# Minibinder variants against human S100-A7

The site on human S100-A7 posed a problem of mixed chemistry. Its helices present leucine, methionine and aromatic side chains among small glycines and alanines, with serines and histidines close by. A binder has to cover the nonpolar surface while leaving polar groups either a partner or access to water.

Target sequence: SNTQAERSIIGMIDMFHKYTRRDDKIEKPSLLTMMKENFPNFLSACDKKGTNYLADVFEKKDKNEDKKIDFSEFLSLLGDIATDYHKQSHGAAPCSGGSQ

Starting 64-residue minibinder: SFDIDALLKNPEVKDFTEAAIRMYDDAVKQGMTLEDLRKLLAPLGGNVENFFMAVMEEYKRQQQ

Backbone model:
């Protein structure tokens, strides 16, 4: 049977595939939908700070500039969000952001 | 057991795995426990929470 870590990776692959097209990549509108469906509280915290996180997130995560987000870029985005929560636990303002 | 070295060699998950390790190292410096970190990560959804915790628990074990 799978370990908890293996199950969580499978779960993140499943999450990713909910938003991909046939080429196994996420297009911009689907990435924004993914963020709204899965991280509404994070987005709300950014909005309250005056930050429109969605305005440039796609371009920031599309590292190879092919106008699509692959699995590694998707996970990188999840990591950025986790990092923001950790920084908040130690006094940073929400959405203090790390990508700049 | 869980193989962090394999994850760090896989370019699809390397950055995500490194984020978990950096979070653990920073949290220890700030006096946070693994329990504190699980509570912090829980709102992000169980998959992110469980993956980060699995990496951090194994990373901690390797340091002992």
């Amino acid at each position: 049977s799978n370990t908890q870590a293996e199950r969580s990776i499978i779960g993140m692959i499943d999450m990713f595939h909910k938003y991909t097209r046939r080429d196994d990549k996420i297009e911009k509108p689907s990435l924004l939908t993914m963020m709204k469906e899965n991280f509404p509280n994070f987005l709300s915290a950014c909005d309250k700070k005056g930050t429109n996180y969605l305005a440039d997130v796609f371009e920031k995560k599309d590292k190879n500039e092919d106008k699509k987000i692959d699995f590694s870029e998707f996970l990188s985005l999840l990591g950025d969000i986790a990092t923001d929560y950790h920084k908040q636990s130690h006094g940073a303002a929400p959405c203090s952001g790390g990508s700049q | 057991s869980f193989d962090i070295d394999a994850l760090l060699k896989n370019p699809e998950v390397k950055d995500f795995t490194e984020a978990a390790i950096r979070m653990y190292d920073d949290a220890v410096k700030q006096g946070m426990t693994l329990e504190d970190l699980r509570k912090l990560l829980a709102p992000l959804g169980g998959n992110v929470e469980n993956f980060f915790m699995a990496v951090m628990e194994e990373y901690k074990r390797q340091q002992q």

All structures and effects on binding described here were computed predictions, and none was measured. Each mutant was compared with its parent, the best design at that point, and mutations always refer to the binder.

In the starting model, binder helix 2 laid Val13 and Phe16 against target Leu75 and ran on toward target His86 and His90. Helix 3 covered target Tyr85, and helix 4 placed Phe51 on target Ile9 and Met12.

## Binder helix 2 and the start of helix 4

Against the starting design, Phe2Val + Pro43Asn + Asn47Asp likely tied on predicted binding. Each new side chain kept its predecessor's target partners: Ala5 for position 2, Tyr85 for position 43, and Ser8 and Gly11 for position 47. The parent was retained.

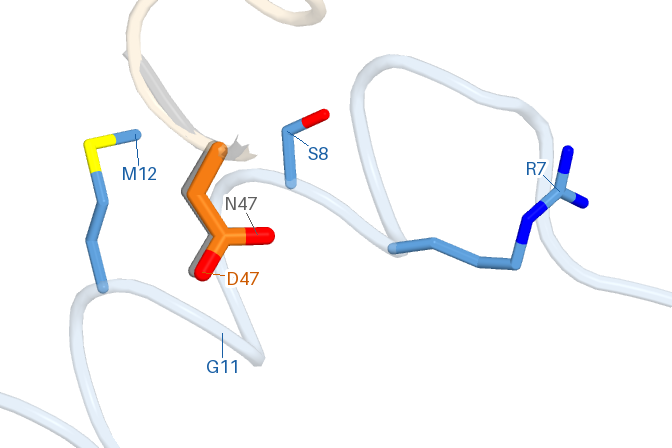
Asn47Asp is shown with the old side chain in gray, the new one in orange, and target Arg7, Ser8, Gly11 and Met12 in blue. In every panel, a dashed line is a polar contact in that particular model; only those that persist from model to model count as bonds in the text.

The Val13Phe + Asp15Glu mutant ranked far higher for predicted binding and became the parent. Where Val13 had reached only target Leu75, the phenyl ring also covered target Ile9 and Phe71. Binder Asp15 had only grazed target Lys63, whereas glutamate, one methylene longer, formed a salt bridge with it and a hydrogen bond to target Ser76, despite the like charge of target Asp80 nearby. Both added burial and longer polar reach plausibly contributed.

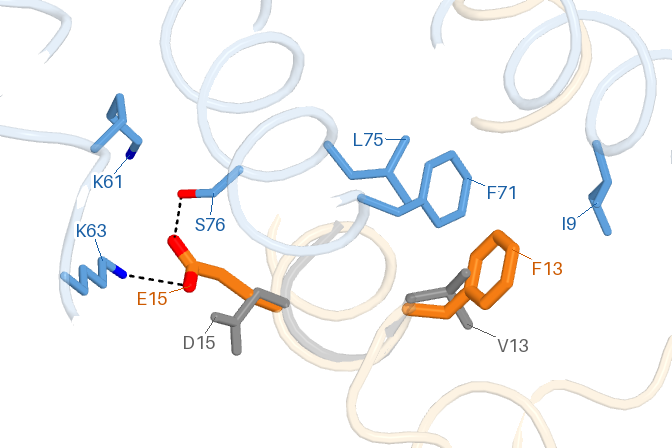
Val13Phe + Asp15Glu is shown with target Ile9, Lys61, Lys63, Phe71, Leu75 and Ser76.

After Asn47Asp alone, the binder showed a large loss in predicted affinity. Aspartate lay against target Ser8 and Gly11 just as asparagine had. Small shifts appeared elsewhere, including binder Met32 leaving target His90, but the contacts did not explain a loss of this size.

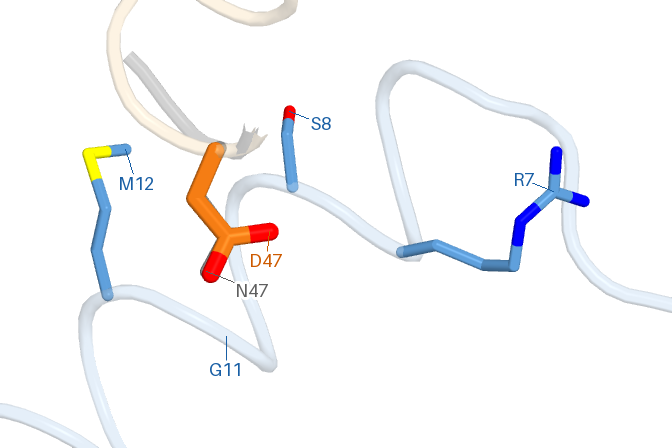
Asn47Asp is shown beside target Arg7, Ser8, Gly11 and Met12.

The computed binding call for Glu15Asp was a loss. The shorter acid still formed a salt bridge with target Lys63 but gave up both its hydrogen bond and its packing with target Ser76. This single reversal suggested that glutamate's advantage lay in reaching the serine.

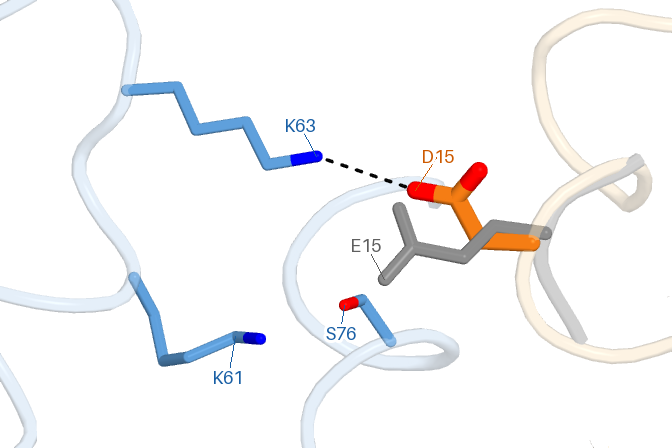
Glu15Asp is shown with target Lys61, Lys63 and Ser76.

## The surface around target Met12

Against the parent, Asn47Val + Asn50Asp likely lost heavily on predicted binding. The two asparagines had rested on the target's first helix, Asn47 at target Ser8 and Gly11 and Asn50 at target Gln4. The mutant could not be placed reliably, so there were no new contacts to interpret, and neither mutation could be singled out.

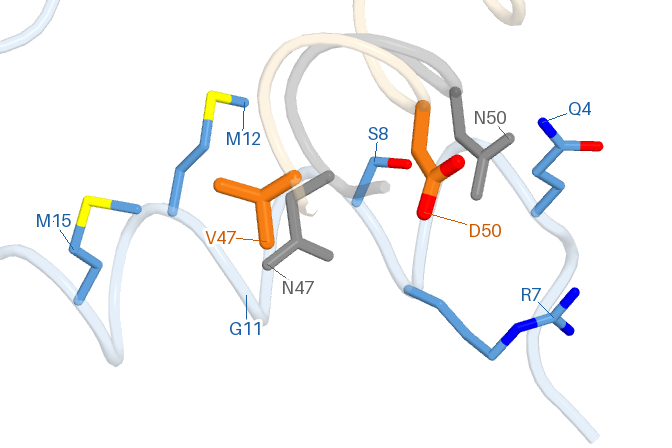
Asn47Val + Asn50Asp is shown with target Gln4, Arg7, Ser8, Gly11, Met12 and Met15.

The Phe16Leu + Arg38Tyr + Asn47Ser mutant ranked far lower for predicted binding. In the parent, Phe16 had spanned target Met12, Leu75, Leu78 and Gly79, while Arg38 hardly reached the target. Shrinking that central ring was a plausible cause, but the binding geometry was uncertain and the other two mutations may have shared the blame.

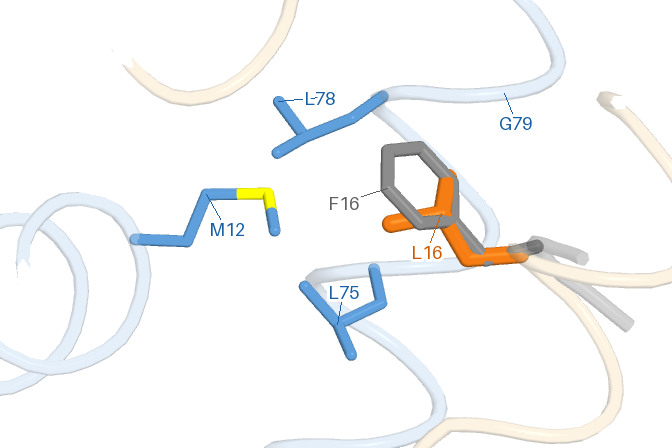
Phe16Leu, one of three mutations here, is shown with target Met12, Leu75, Leu78 and Gly79.

After Phe51Ser, modelled affinity fell sharply. The ring had covered target Ile9 and Met12. Serine still touched the methionine and hydrogen-bonded to the target backbone at Ser8 and Ile9, but binder Phe16 lost target Leu75 and Gly79. The new hydrogen bonds apparently could not replace a buried aromatic surface.

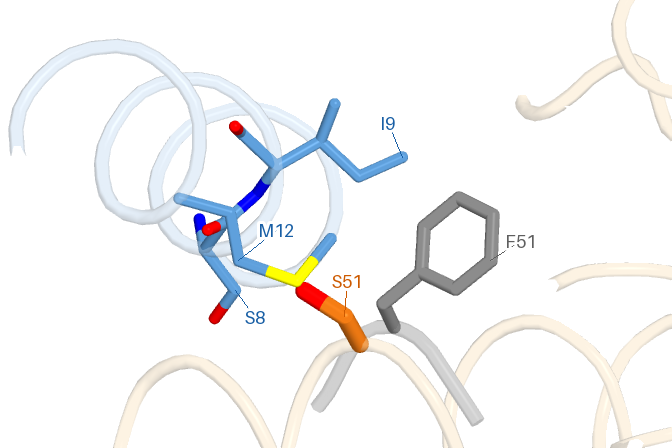
Phe51Ser is shown with target Ser8, Ile9 and Met12.

For Phe16Leu alone, the computed binding call was a loss. Leucine kept target Met12 and Leu78 but no longer reached Leu75 or Gly79. Hydrophobic character alone seemed insufficient here, perhaps because a broad, flat ring can lie over the space that a glycine leaves on a helix.

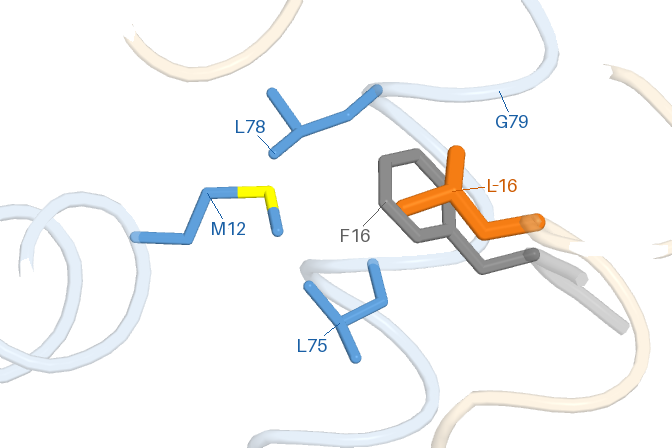
The single mutation Phe16Leu is shown among target Met12, Leu75, Leu78 and Gly79.

Phe2Val + Asn50Gln likely tied with the parent on predicted binding and was not carried forward. Valine still touched target Ala5, and glutamine stayed on target Gln4 while adding a backbone hydrogen bond to it. Both positions appeared to tolerate these changes, with no net benefit from the extra bond.

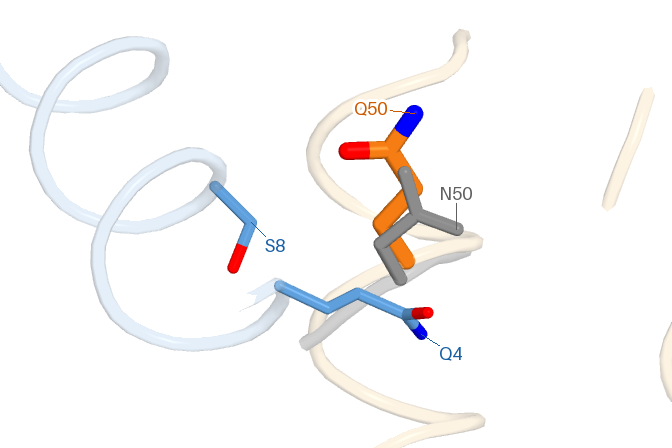
Asn50Gln is shown beside target Gln4 and Ser8.

## The target helix from Leu78 to His90

Benchmarked against the parent, Ala27Thr + Leu44Trp + Val48Trp ranked far lower for predicted binding. Binder Leu44 had fitted among target Phe39, Ala82 and Tyr85, and Val48 had sat near target Leu78, while Ala27 was marginal to the interface. Two tryptophans may have overfilled this space, although no dependable arrangement of the complex emerged to confirm it.

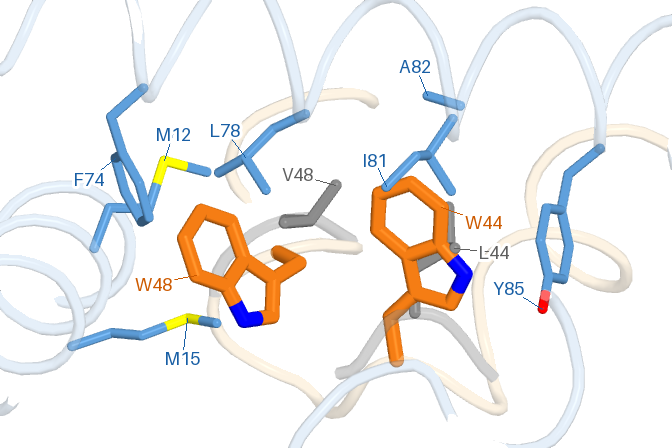
Leu44Trp + Val48Trp is shown with target Met12, Met15, Phe74, Leu78, Ile81, Ala82 and Tyr85.

After Leu40Asn, the binder showed a gain in predicted affinity and became the parent. Leucine had lain against target Tyr85, His86 and Ser89. Asparagine kept only the serine but hydrogen-bonded to it. Nearby, binder Asp26 gained a hydrogen bond to target His86, and binder Leu44 reached target Ile81. A small amide seemed to suit this polar end of the helix better than a hydrocarbon.

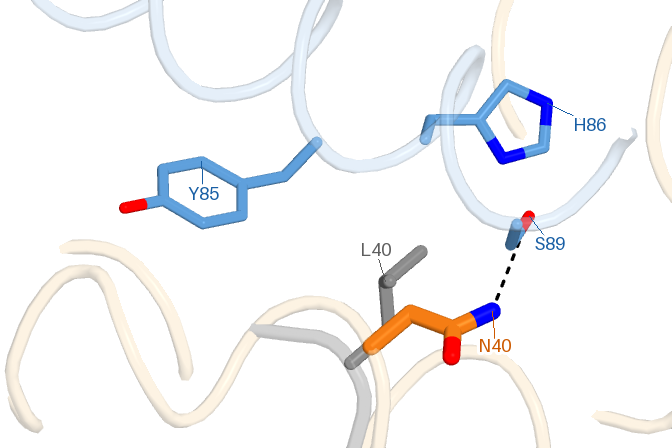
Leu40Asn is shown with target Tyr85, His86 and Ser89.

The computed binding call for Phe13Leu + Met32Asp + Asn47Asp was no change, so the parent stayed. Leu13 only skimmed the target patch of Ile9, Phe71 and Leu75, and binder Glu15 lost its hydrogen bond to target Ser76. Asp32, however, hydrogen-bonded to target His90, which methionine had scarcely touched. Position 47 kept its partners. Gains and losses may have cancelled.

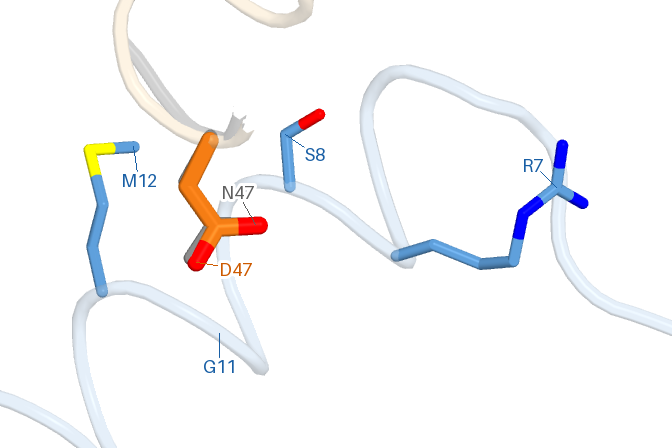
Asn47Asp is shown near target Arg7, Ser8, Gly11 and Met12.

Against the parent, Glu12Gln + Asp26Thr + Asn50Phe likely lost by a wide margin on predicted binding. It replaced the binder residues that had met target Phe71, His86 and Gln4, respectively, and removed two negative charges. Losing the aspartate's hydrogen bond may have mattered, but the mutant's placement was too uncertain to tell.

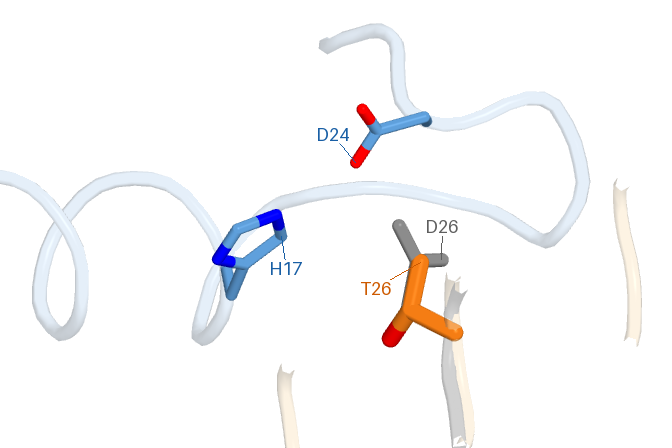
Asp26Thr is shown with target His17 and Asp24, with the old binder laid onto the new pose.

The Ala27Leu + Met32Leu + Asn40Phe mutant ranked far lower for predicted binding. Both leucines stayed at the fringe of the interface. Phe40 touched target Ser89 but could not hydrogen-bond to it, and the bond from binder Asp26 to target His86 also disappeared. This fitted a preference for polar partners here, although no mutation was isolated.

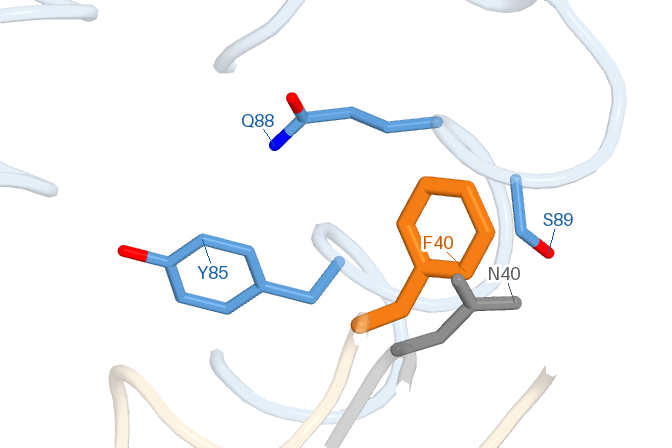
Asn40Phe is shown with target Tyr85, Gln88 and Ser89.

## Binder loops and helices 3 and 4

After Met32Asp + Pro43Asn + Asn47Asp, predicted affinity rose, and all three mutations passed into the new parent. Asp32 added a hydrogen bond to target His90. Asn43 stayed on target Tyr85, and Asp47 on target Ser8 and Gly11. Binder Asn40 moved its hydrogen bond from target Ser89 to the backbone of target Tyr85. The histidine bond was a plausible contributor, since the other two mutations had earlier appeared in a tie, but that comparison involved a different background.

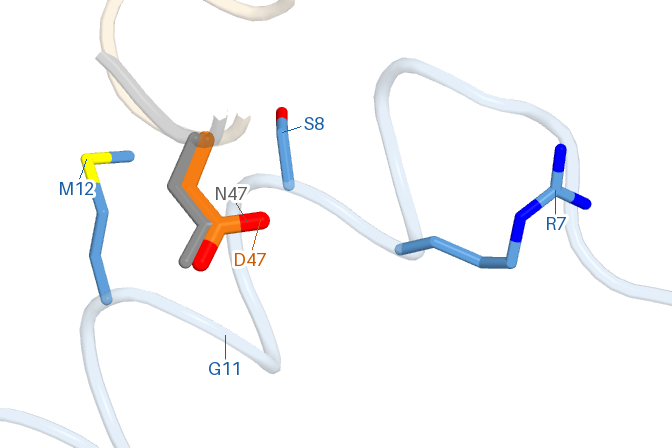
Asn47Asp is shown against target Arg7, Ser8, Gly11 and Met12.

The computed binding call for Pro11His + Phe52Gln was a large loss. Pro11 had only brushed target Ser72, while Phe52 had rested on target Ala82. The mutant gave no trustworthy binding geometry. Removing a nonpolar ring or a loop-stiffening proline could each have been responsible.

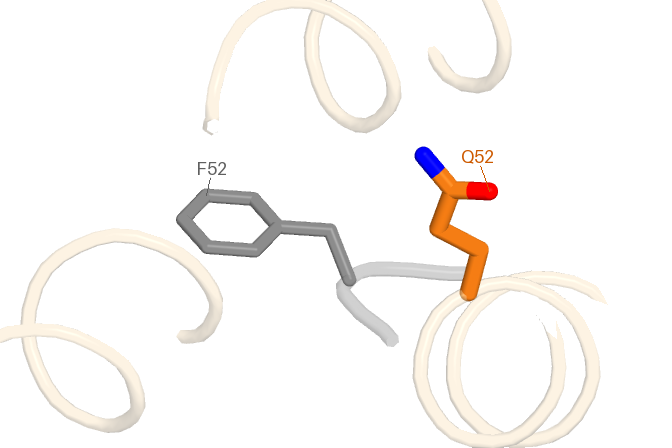
Phe52Gln is shown with the old binder laid onto the new pose and no target residue close enough to draw.

Against the parent, Pro11Tyr + Asn43Ile likely lost heavily on predicted binding. Both side chains nevertheless gained contacts: tyrosine met target Ser72, and isoleucine added target Asn41 and Phe42 while keeping Tyr85. Meanwhile, binder Phe16 lost target Met12 and binder Leu44 lost target Tyr85. Extra bulk at the edges may have disturbed the central packing.

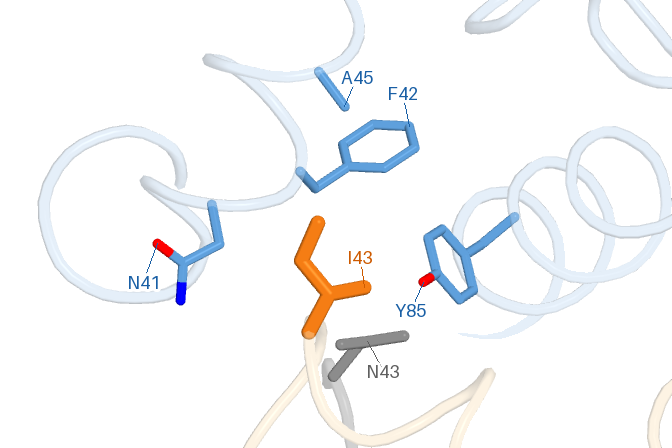
Asn43Ile is shown with target Asn41, Phe42, Ala45 and Tyr85.

The Gln30Asp + Val48Trp + Asn50Tyr mutant ranked far lower for predicted binding. Gln30 had hydrogen-bonded to target His90, Val48 had lain just off target Met12 and Leu78, and Asn50 had touched target Gln4. With no reliable model of the complex, shortened reach at position 30 and crowding along helix 4 both remained conjectures.

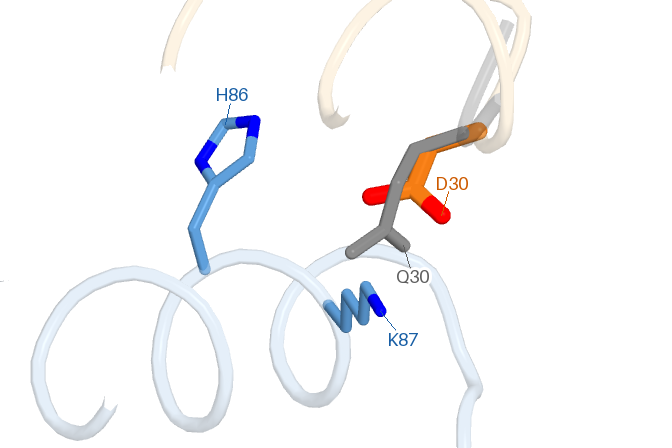
Gln30Asp is shown with target His86 and Lys87, with the old binder laid onto the new pose.

## The whole interface

The best design overall carried Val13Phe + Asp15Glu + Met32Asp + Leu40Asn + Pro43Asn + Asn47Asp. It ranked far above the start for predicted binding, and its interface was modelled with confidence.

Final sequence: SFDIDALLKNPEFKEFTEAAIRMYDDAVKQGDTLEDLRKNLANLGGDVENFFMAVMEEYKRQQQ

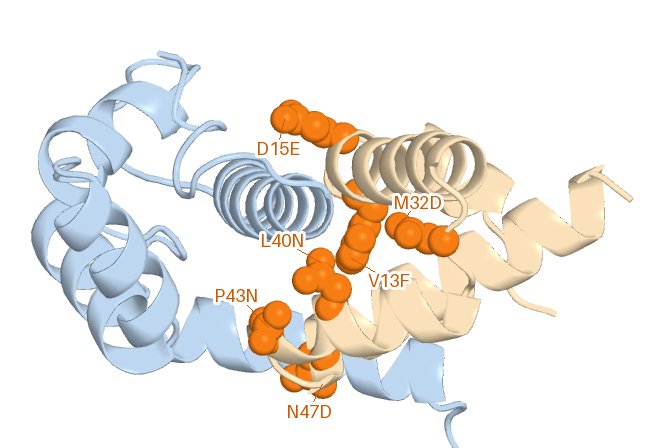
The final complex is shown with the target in pale blue, the binder in pale orange, and side chains that differ from the start as orange spheres.

The predictions favored an aromatic center over target Ile9, Met12, Leu75 and Leu78. Single mutations supported phenylalanine at binder positions 16 and 51. Phe13 extended that surface to target Phe71, although its evidence came from combined mutations, and one mutant with leucine there tied. Binder Leu44 and Phe52 supplied further nonpolar packing around target Ala82, but were never varied alone.

Around this center, the predictions favored polar side chains able to reach a partner: glutamate at position 15 for target Ser76, asparagine at 40 for target Ser89 or the Tyr85 backbone and, less certainly, aspartate at 32 for target His90. Binder Asp47 depended on context, since it was strongly disfavored alone and retained only in combination.

The changes to avoid, on these predictions, were smaller side chains at positions 16 and 51 and a shorter acid at 15. Large aromatics at 11, 40, 44, 48 or 50 also warranted caution, because every mutant carrying one ranked far lower, though always alongside other mutations.